Reshaping a nanobody against a DUF2922 protein

A phenylalanine on a loop of the target, a DUF2922 domain-containing protein from Companilactobacillus, lies among the aromatic and leucine side chains of a 116-residue nanobody. Beside it, the site extends over a helix and a stretch of strand. All structures and binding effects described here are computed rather than measured.

Target sequence: MKKLQLTFKTAKGQKRNLVLNYVSAELDTPTVRKAMDKIVASQLFEKDTVQLYTKVVGAKYVERTETSLFQEDMAV

Starting nanobody: QLQLVESGGGLVQAGGSLRLSCTASGSTDLMGWFRQGPGKEREFVAYIVTDVGLIYYADSVKGRFTISRDNAKNTLYLQMNSLKSEDTAVYYCAAYSSLYPEPNVWGKGTRVTVSS

The two are predicted to dock like this:
């Protein structure tokens, strides 16, 4: 299960992440960048008079992998 | 000028479901739902980047709300399940379209009341 993490700067210069849990693992860089540019251009996302997404910083897929070392089995 | 018309609000008991609709008068690049509860600041609920199909949900609604869009009708839906009293708010549709001189627009809102 991969998450897509989008990183922006706020109007106050702080980094802010958007984490998308229900996305295809197949989105390419131009597609993701285009979506982020639209989020920035929309100017719809404001909290406490601060625009949350004013500059694109980066994007990455994040995946958690667990490697089992042992697991107790009922029938051992 | 892009116009948005919301519908589907109403009174519902906790644990119930409701479906909101928002019809845009033209093409959009991004559409979403926001809400403002009594005495609270307007907050983000869910949005879709229309041509890419990227969908994002606020943490408070993940797993309970589903956003979808009918591209042929320029209509955005919000299916709200497992409603809680904390979901009581005026729900606003919002959109962005680069095709318009005033590219961001808000609907007038539709009221949702969740009773115990």
């Amino acid at each position: 299960m991969k998450k897509l993490q989008l990183t922006f700067k706020t109007a106050k210069g702080q980094k802010r992440n958007l984490v998308l849990n229900y996305v295809s693992a197949e989105l390419d860089t131009p597609t993701v960048r285009k979506a982020m540019d639209k989020i920035v251009a929309s100017q719809l996302f404001e909290k406490d008079t601060v625009q949350l997404y004013t500059k694109v910083v980066g994007a990455k897929y994040v995946e958690r992998t667990e490697t089992s070392l042992f697991q107790e089995d009922m029938a051992v | 000028q892009l116009q948005l018309v919301e519908s589907g609000g109403g009174l519902v008991q906790a644990g119930g479901s409701l479906r909101l609709s928002c019809t845009a008068s033209g093409s959009t690049d991004l559409m979403g739902w926001f809400r403002q509860g009594p005495g609270k600041e307007r907050e983000f609920v869910a949005y879709i980047v229309t041509d890419v199909g990227l969908i994002y949900y606020a943490d408070s609604v993940k797993g309970r709300f589903t956003i979808s869009r009918d591209n042929a009708k320029n209509t955005l839906y919000l299916q709200m399940n497992s409603l809680k009293s904390e979901d009581t708010a005026v729900y606003y549709c919002a959109a962005y379209s680069s095709l318009y001189p005033e590219p961001n627009v808000w609907g007038k809102g539709t009221r949702v009341t969740v009773s115990s």

Numbering is sequential along each chain and follows no antibody scheme. The phenylalanine is target F45, met by binder L30, F34, F44 and Y47. Binder D29 and D51 form salt bridges with K38 on the target helix, while binder L54 and Y56 cover the strand around target L20. Each design makes its swaps on the template, the best design so far.

The binder is first altered by V52Y+A95W, in CDR2 and CDR3. Its predicted grip on the target is thereby loosened. In the template, V52 rests against target T31 and A35, and A95 only grazes target L44. The variant has no reliable pose. Large aromatic rings may crowd these positions, but neither swap can be blamed alone.

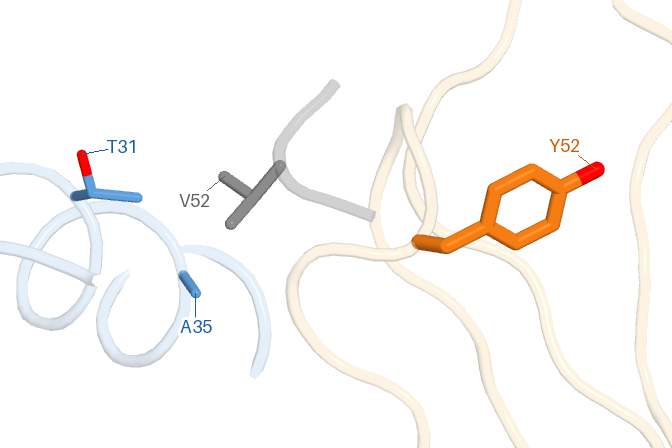
V52Y is laid onto the template's pose near target T31 and A35, with the old side chain gray, the new one orange and target residues blue. These views use one predicted model apiece and draw its polar contacts as dashes; the description keeps to bonds found in a majority of the models.

The predicted binding outcome for L54Y, with the template as the point of comparison, is a loss. This CDR2 leucine nestles against target L20 and L27, and with tyrosine the complex cannot be placed with confidence. A longer ring with a polar tip probably suits this nonpolar patch less well.

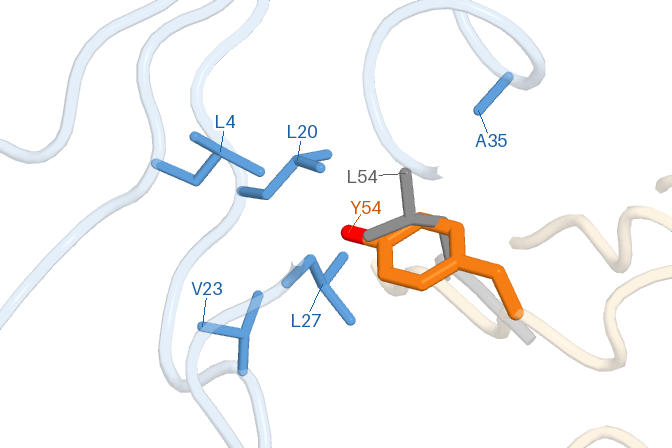
L54Y is shown with target L4, L20, V23, L27 and A35.

A95I is worth a look, because it impairs modelled binding. The alanine hardly reaches target L44, and the isoleucine variant yields no dependable pose. Since there is little contact to lose, the branched side chain may instead disturb the base of CDR3.

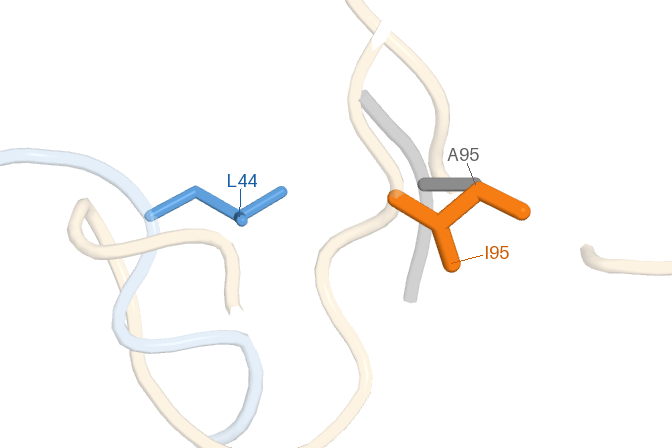
A95I is laid onto the template's pose beside target L44.

Altering CDR3 by E102Y tightens the predicted grip. Neither the glutamate nor the tyrosine keeps a steady contact with the target, so the contacts do not explain the gain. An indirect effect on charge or loop shape is possible. E102Y joins the template.

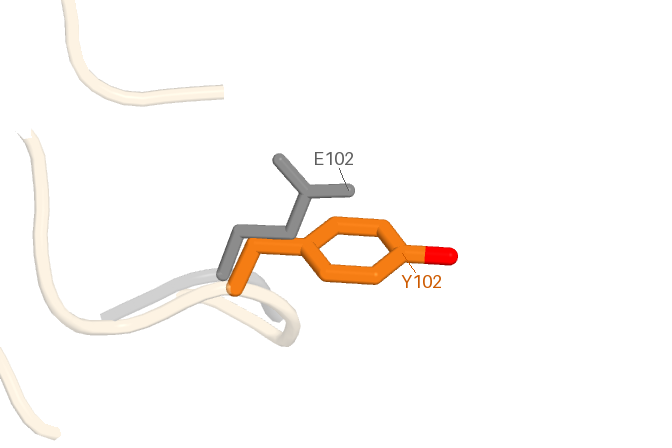
E102Y is shown with no target residue close enough to be drawn.

For Y96D, set against this new template, the computed outcome is a large loss. The CDR3 tyrosine lies on A41 and S42 of the target helix, whereas the aspartate variant has no well-defined pose. A short, charged side chain presumably cannot replace the broad face of a ring.

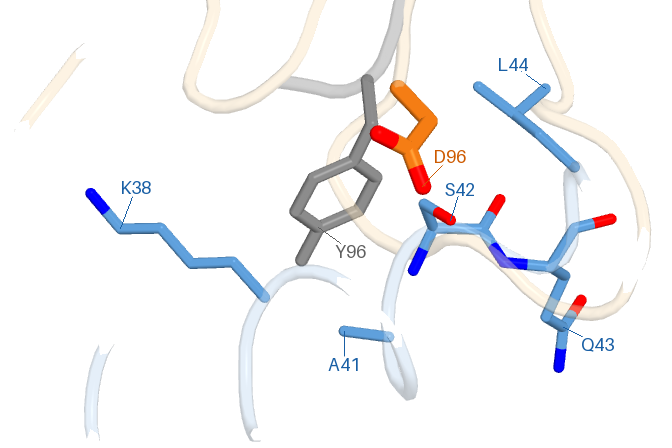
Y96D is laid onto the template's pose near target K38, A41, S42, Q43 and L44.

D29Y, in CDR1, deserves attention because it severely impairs predicted binding. The aspartate both touches target K38 and pairs with its positive charge. Tyrosine cannot form that salt bridge, which is the likely cost, although the variant's placement is too uncertain to show new contacts.

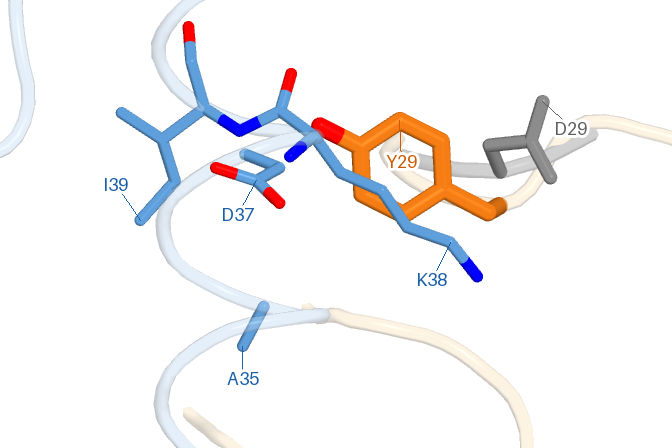
D29Y is laid onto the template's pose near target A35, D37, K38 and I39.

The binder is next altered by Y47R+A95M, and its modelled grip is greatly loosened. Y47, at the edge of CDR2, presses on target I39 and F45, while A95 just brushes target L44. No trustworthy pose emerges afterward. Arginine would bring charge into a nonpolar cluster, and methionine again enlarges position 95, but their effects cannot be separated.

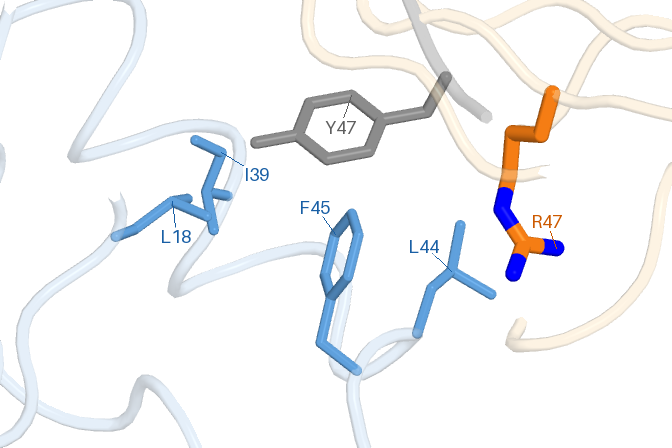
Y47R is shown with target L18, I39, L44 and F45.

Relative to the template, the predicted outcome for A94F is a loss. At the start of CDR3, A94 meets target L44, as do binder F34 and W106. The variant cannot be positioned reliably, which suggests that this corner lacks room for another ring.

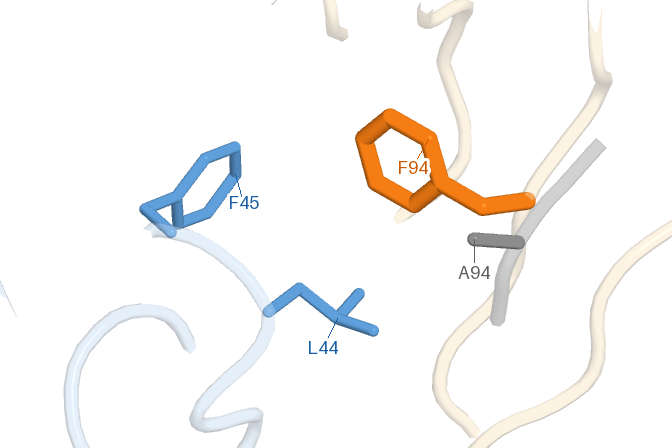
A94F is shown with target L44 and F45.

V49L, in CDR2, merits a look because it improves predicted binding. Leucine touches the same target helix residues as valine: A35, K38 and I39. Elsewhere, binder Y96 gains contact with target K38 and binder P103 with target Q43, while binder Y47 loses target I39. The longer nonpolar side chain may seat the helix a little differently against CDR3. The template now carries V49L+E102Y.

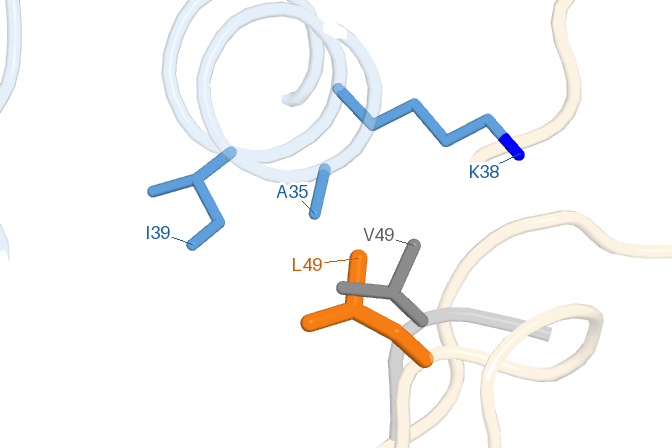
V49L is shown with target A35, K38 and I39.

Altering CDR3 by N104K loosens the predicted grip sharply. The asparagine hydrogen-bonds to the backbone of target S42 and Q43 and leans on target L44. Lysine keeps the Q43 bond and the L44 contact but drops the S42 bond, and the contacts just gained by binder Y96 and P103 disappear. A short amide seems better suited to holding the loop close to the target backbone.

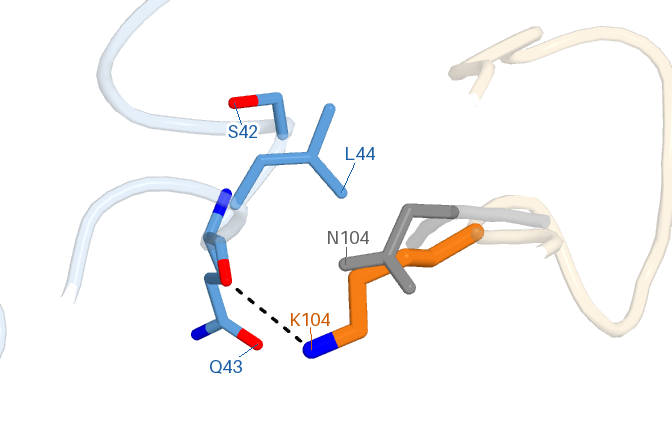
N104K is shown with target S42, Q43 and L44.

The computed outcome for S98E+N104K, compared with the template, is a large loss. S98 in CDR3 has no lasting target contact, while N104 supplies the backbone hydrogen bonds, and the variant has no convincing pose. N104K is already costly alone. The added glutamate does not rescue it, and its own effect is unknown.

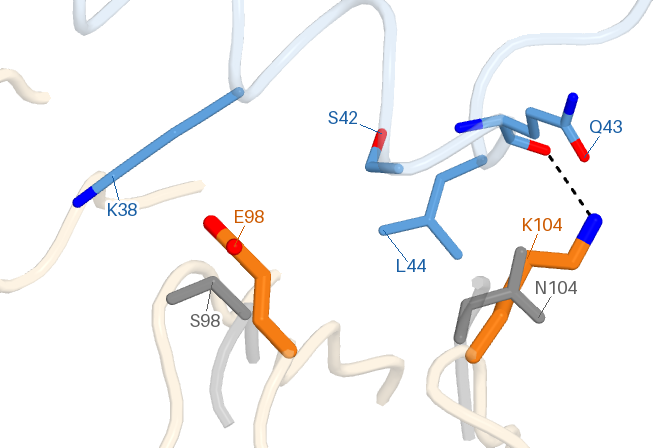
S98E+N104K is shown with target K38, S42, Q43 and L44.

D51K is instructive because it strongly impairs modelled binding. The CDR2 aspartate forms a salt bridge with target K38, whereas the lysine finds no stable partner. Binder L49 and Y96 also lose target K38, and binder P103 loses target Q43, although binder L54 gains target L4. Exchanging attraction for repulsion probably unsettles the packing around the target lysine.

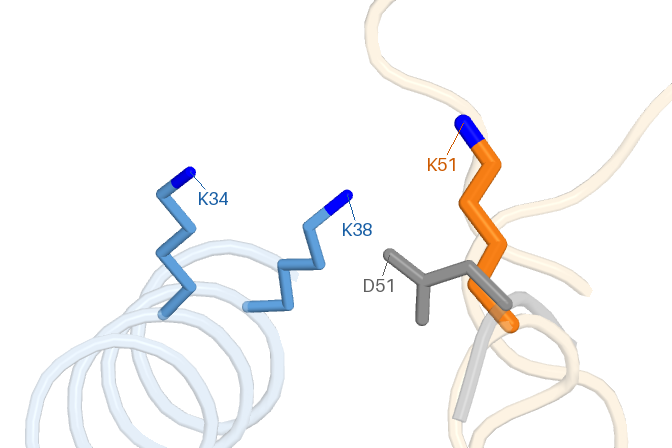
D51K is shown with target K34 and K38.

The binder is altered by Y47W+Y96H. Its predicted grip is thereby greatly tightened. In the template, Y47 touches only target F45, but tryptophan reaches target L18, L20, I39 and F45, spanning strand, helix and loop. H96 keeps the tyrosine's contacts with target K38, A41 and S42, and binder L49 gives up target I39. The wider nonpolar coverage of the indole is a plausible cause, but neither swap is tested alone. Both enter the template.

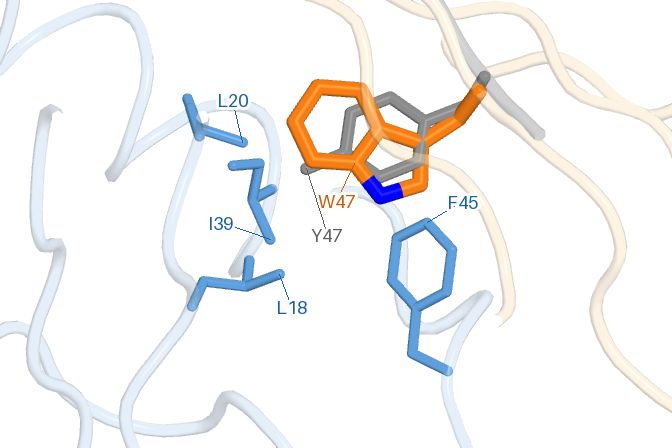
Y47W is shown with target L18, L20, I39 and F45.

Against that template, the predicted outcome for L30F+Y56L is a large loss. In CDR1, L30 touches target I39 and F45, whereas phenylalanine touches target L44 and F45, leaving the helix. Leucine at binder position 56 still meets target L18 and L20, though with a smaller side chain. Either the shifted packing or the missing tyrosine ring could be responsible.

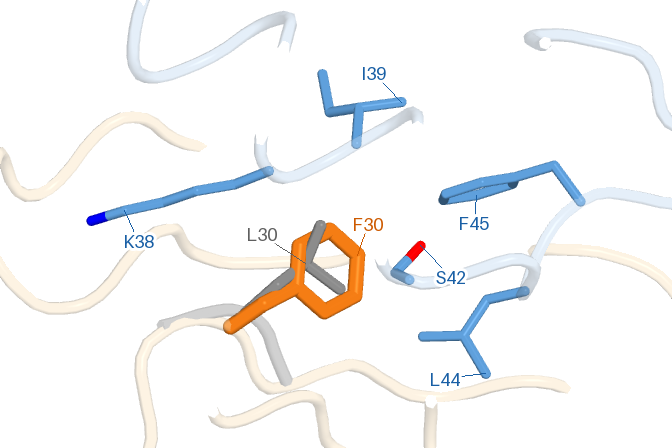
L30F is shown with target K38, I39, S42, L44 and F45.

A94V+P103N bears examining because it badly impairs computed binding. Valine keeps the alanine's contact with target L44, but asparagine loses the proline's contact with target Q43. Binder L30 also parts from target I39 and F45. Extra bulk at 94 or a more flexible CDR3 might shift the interface, and this design cannot tell them apart.

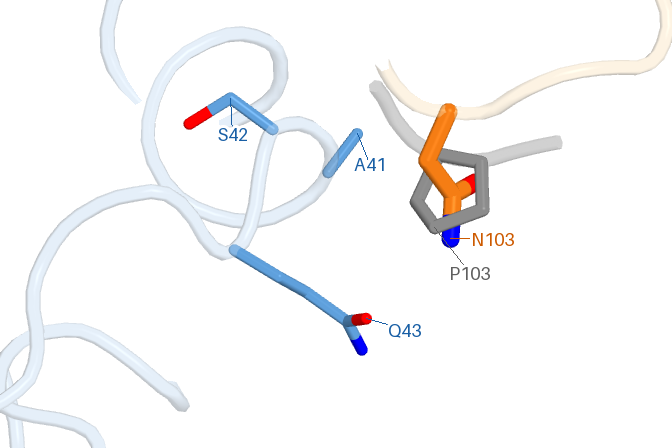
P103N is shown with target A41, S42 and Q43.

Altering the current template by L54Y greatly loosens its predicted grip. As before, the leucine sits against target L20 and L27, and the tyrosine variant has no secure pose. A loss in two different backgrounds suggests that the mismatch is local to this patch.

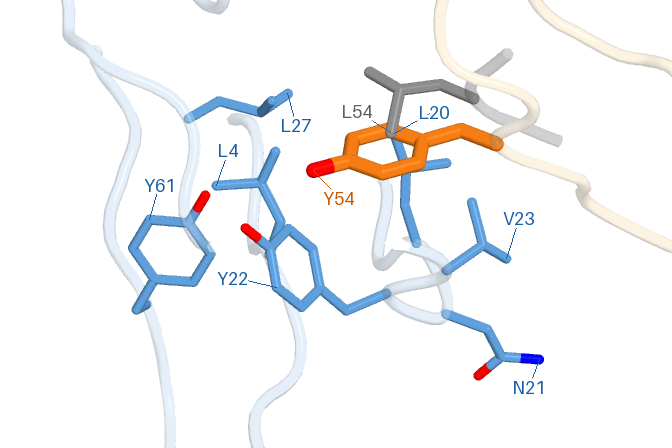
L54Y is shown with target L4, L20, N21, Y22, V23, L27 and Y61.

The best design overall carries Y47W+V49L+Y96H+E102Y. It is predicted to bind far better than the starting nanobody, and its interface is modelled with confidence.

Final nanobody: QLQLVESGGGLVQAGGSLRLSCTASGSTDLMGWFRQGPGKEREFVAWILTDVGLIYYADSVKGRFTISRDNAKNTLYLQMNSLKSEDTAVYYCAAHSSLYPYPNVWGKGTRVTVSS

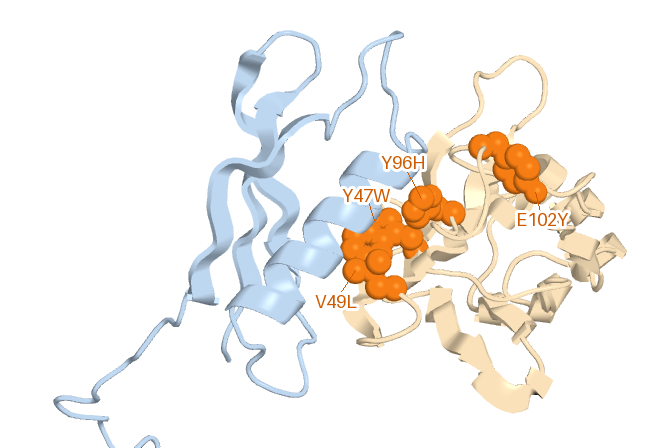
The whole final complex shows the target in pale blue and the binder in pale orange, with side chains that differ from the start as orange spheres.

The predictions favor a binder that covers the target's nonpolar surface with closely fitting side chains. Binder L30, F34, F44, A94 and W106 enclose target L44 and F45, and tryptophan at 47 links that cluster to target I39, L18 and L20. Leucine is favored at binder position 49 against the helix and at 54 against target L20 and L27, with binder Y56 alongside on the strand.

Around this core, the predictions favor aspartates at binder positions 29 and 51 to pair with target K38, a ring such as histidine or tyrosine at 96 to lie on the helix, and asparagine at 104 to bond to the backbone of target S42. Tyrosine at 102 is favored too, without any steady contact to explain it.

In the binder, they argue against removing either aspartate, putting aspartate at 96 or lysine at 104, and adding bulk at 54, 94 or 95. L30, V52, Y56 and P103 are sensible to keep, and arginine at 47 to avoid, though that evidence comes only from paired swaps.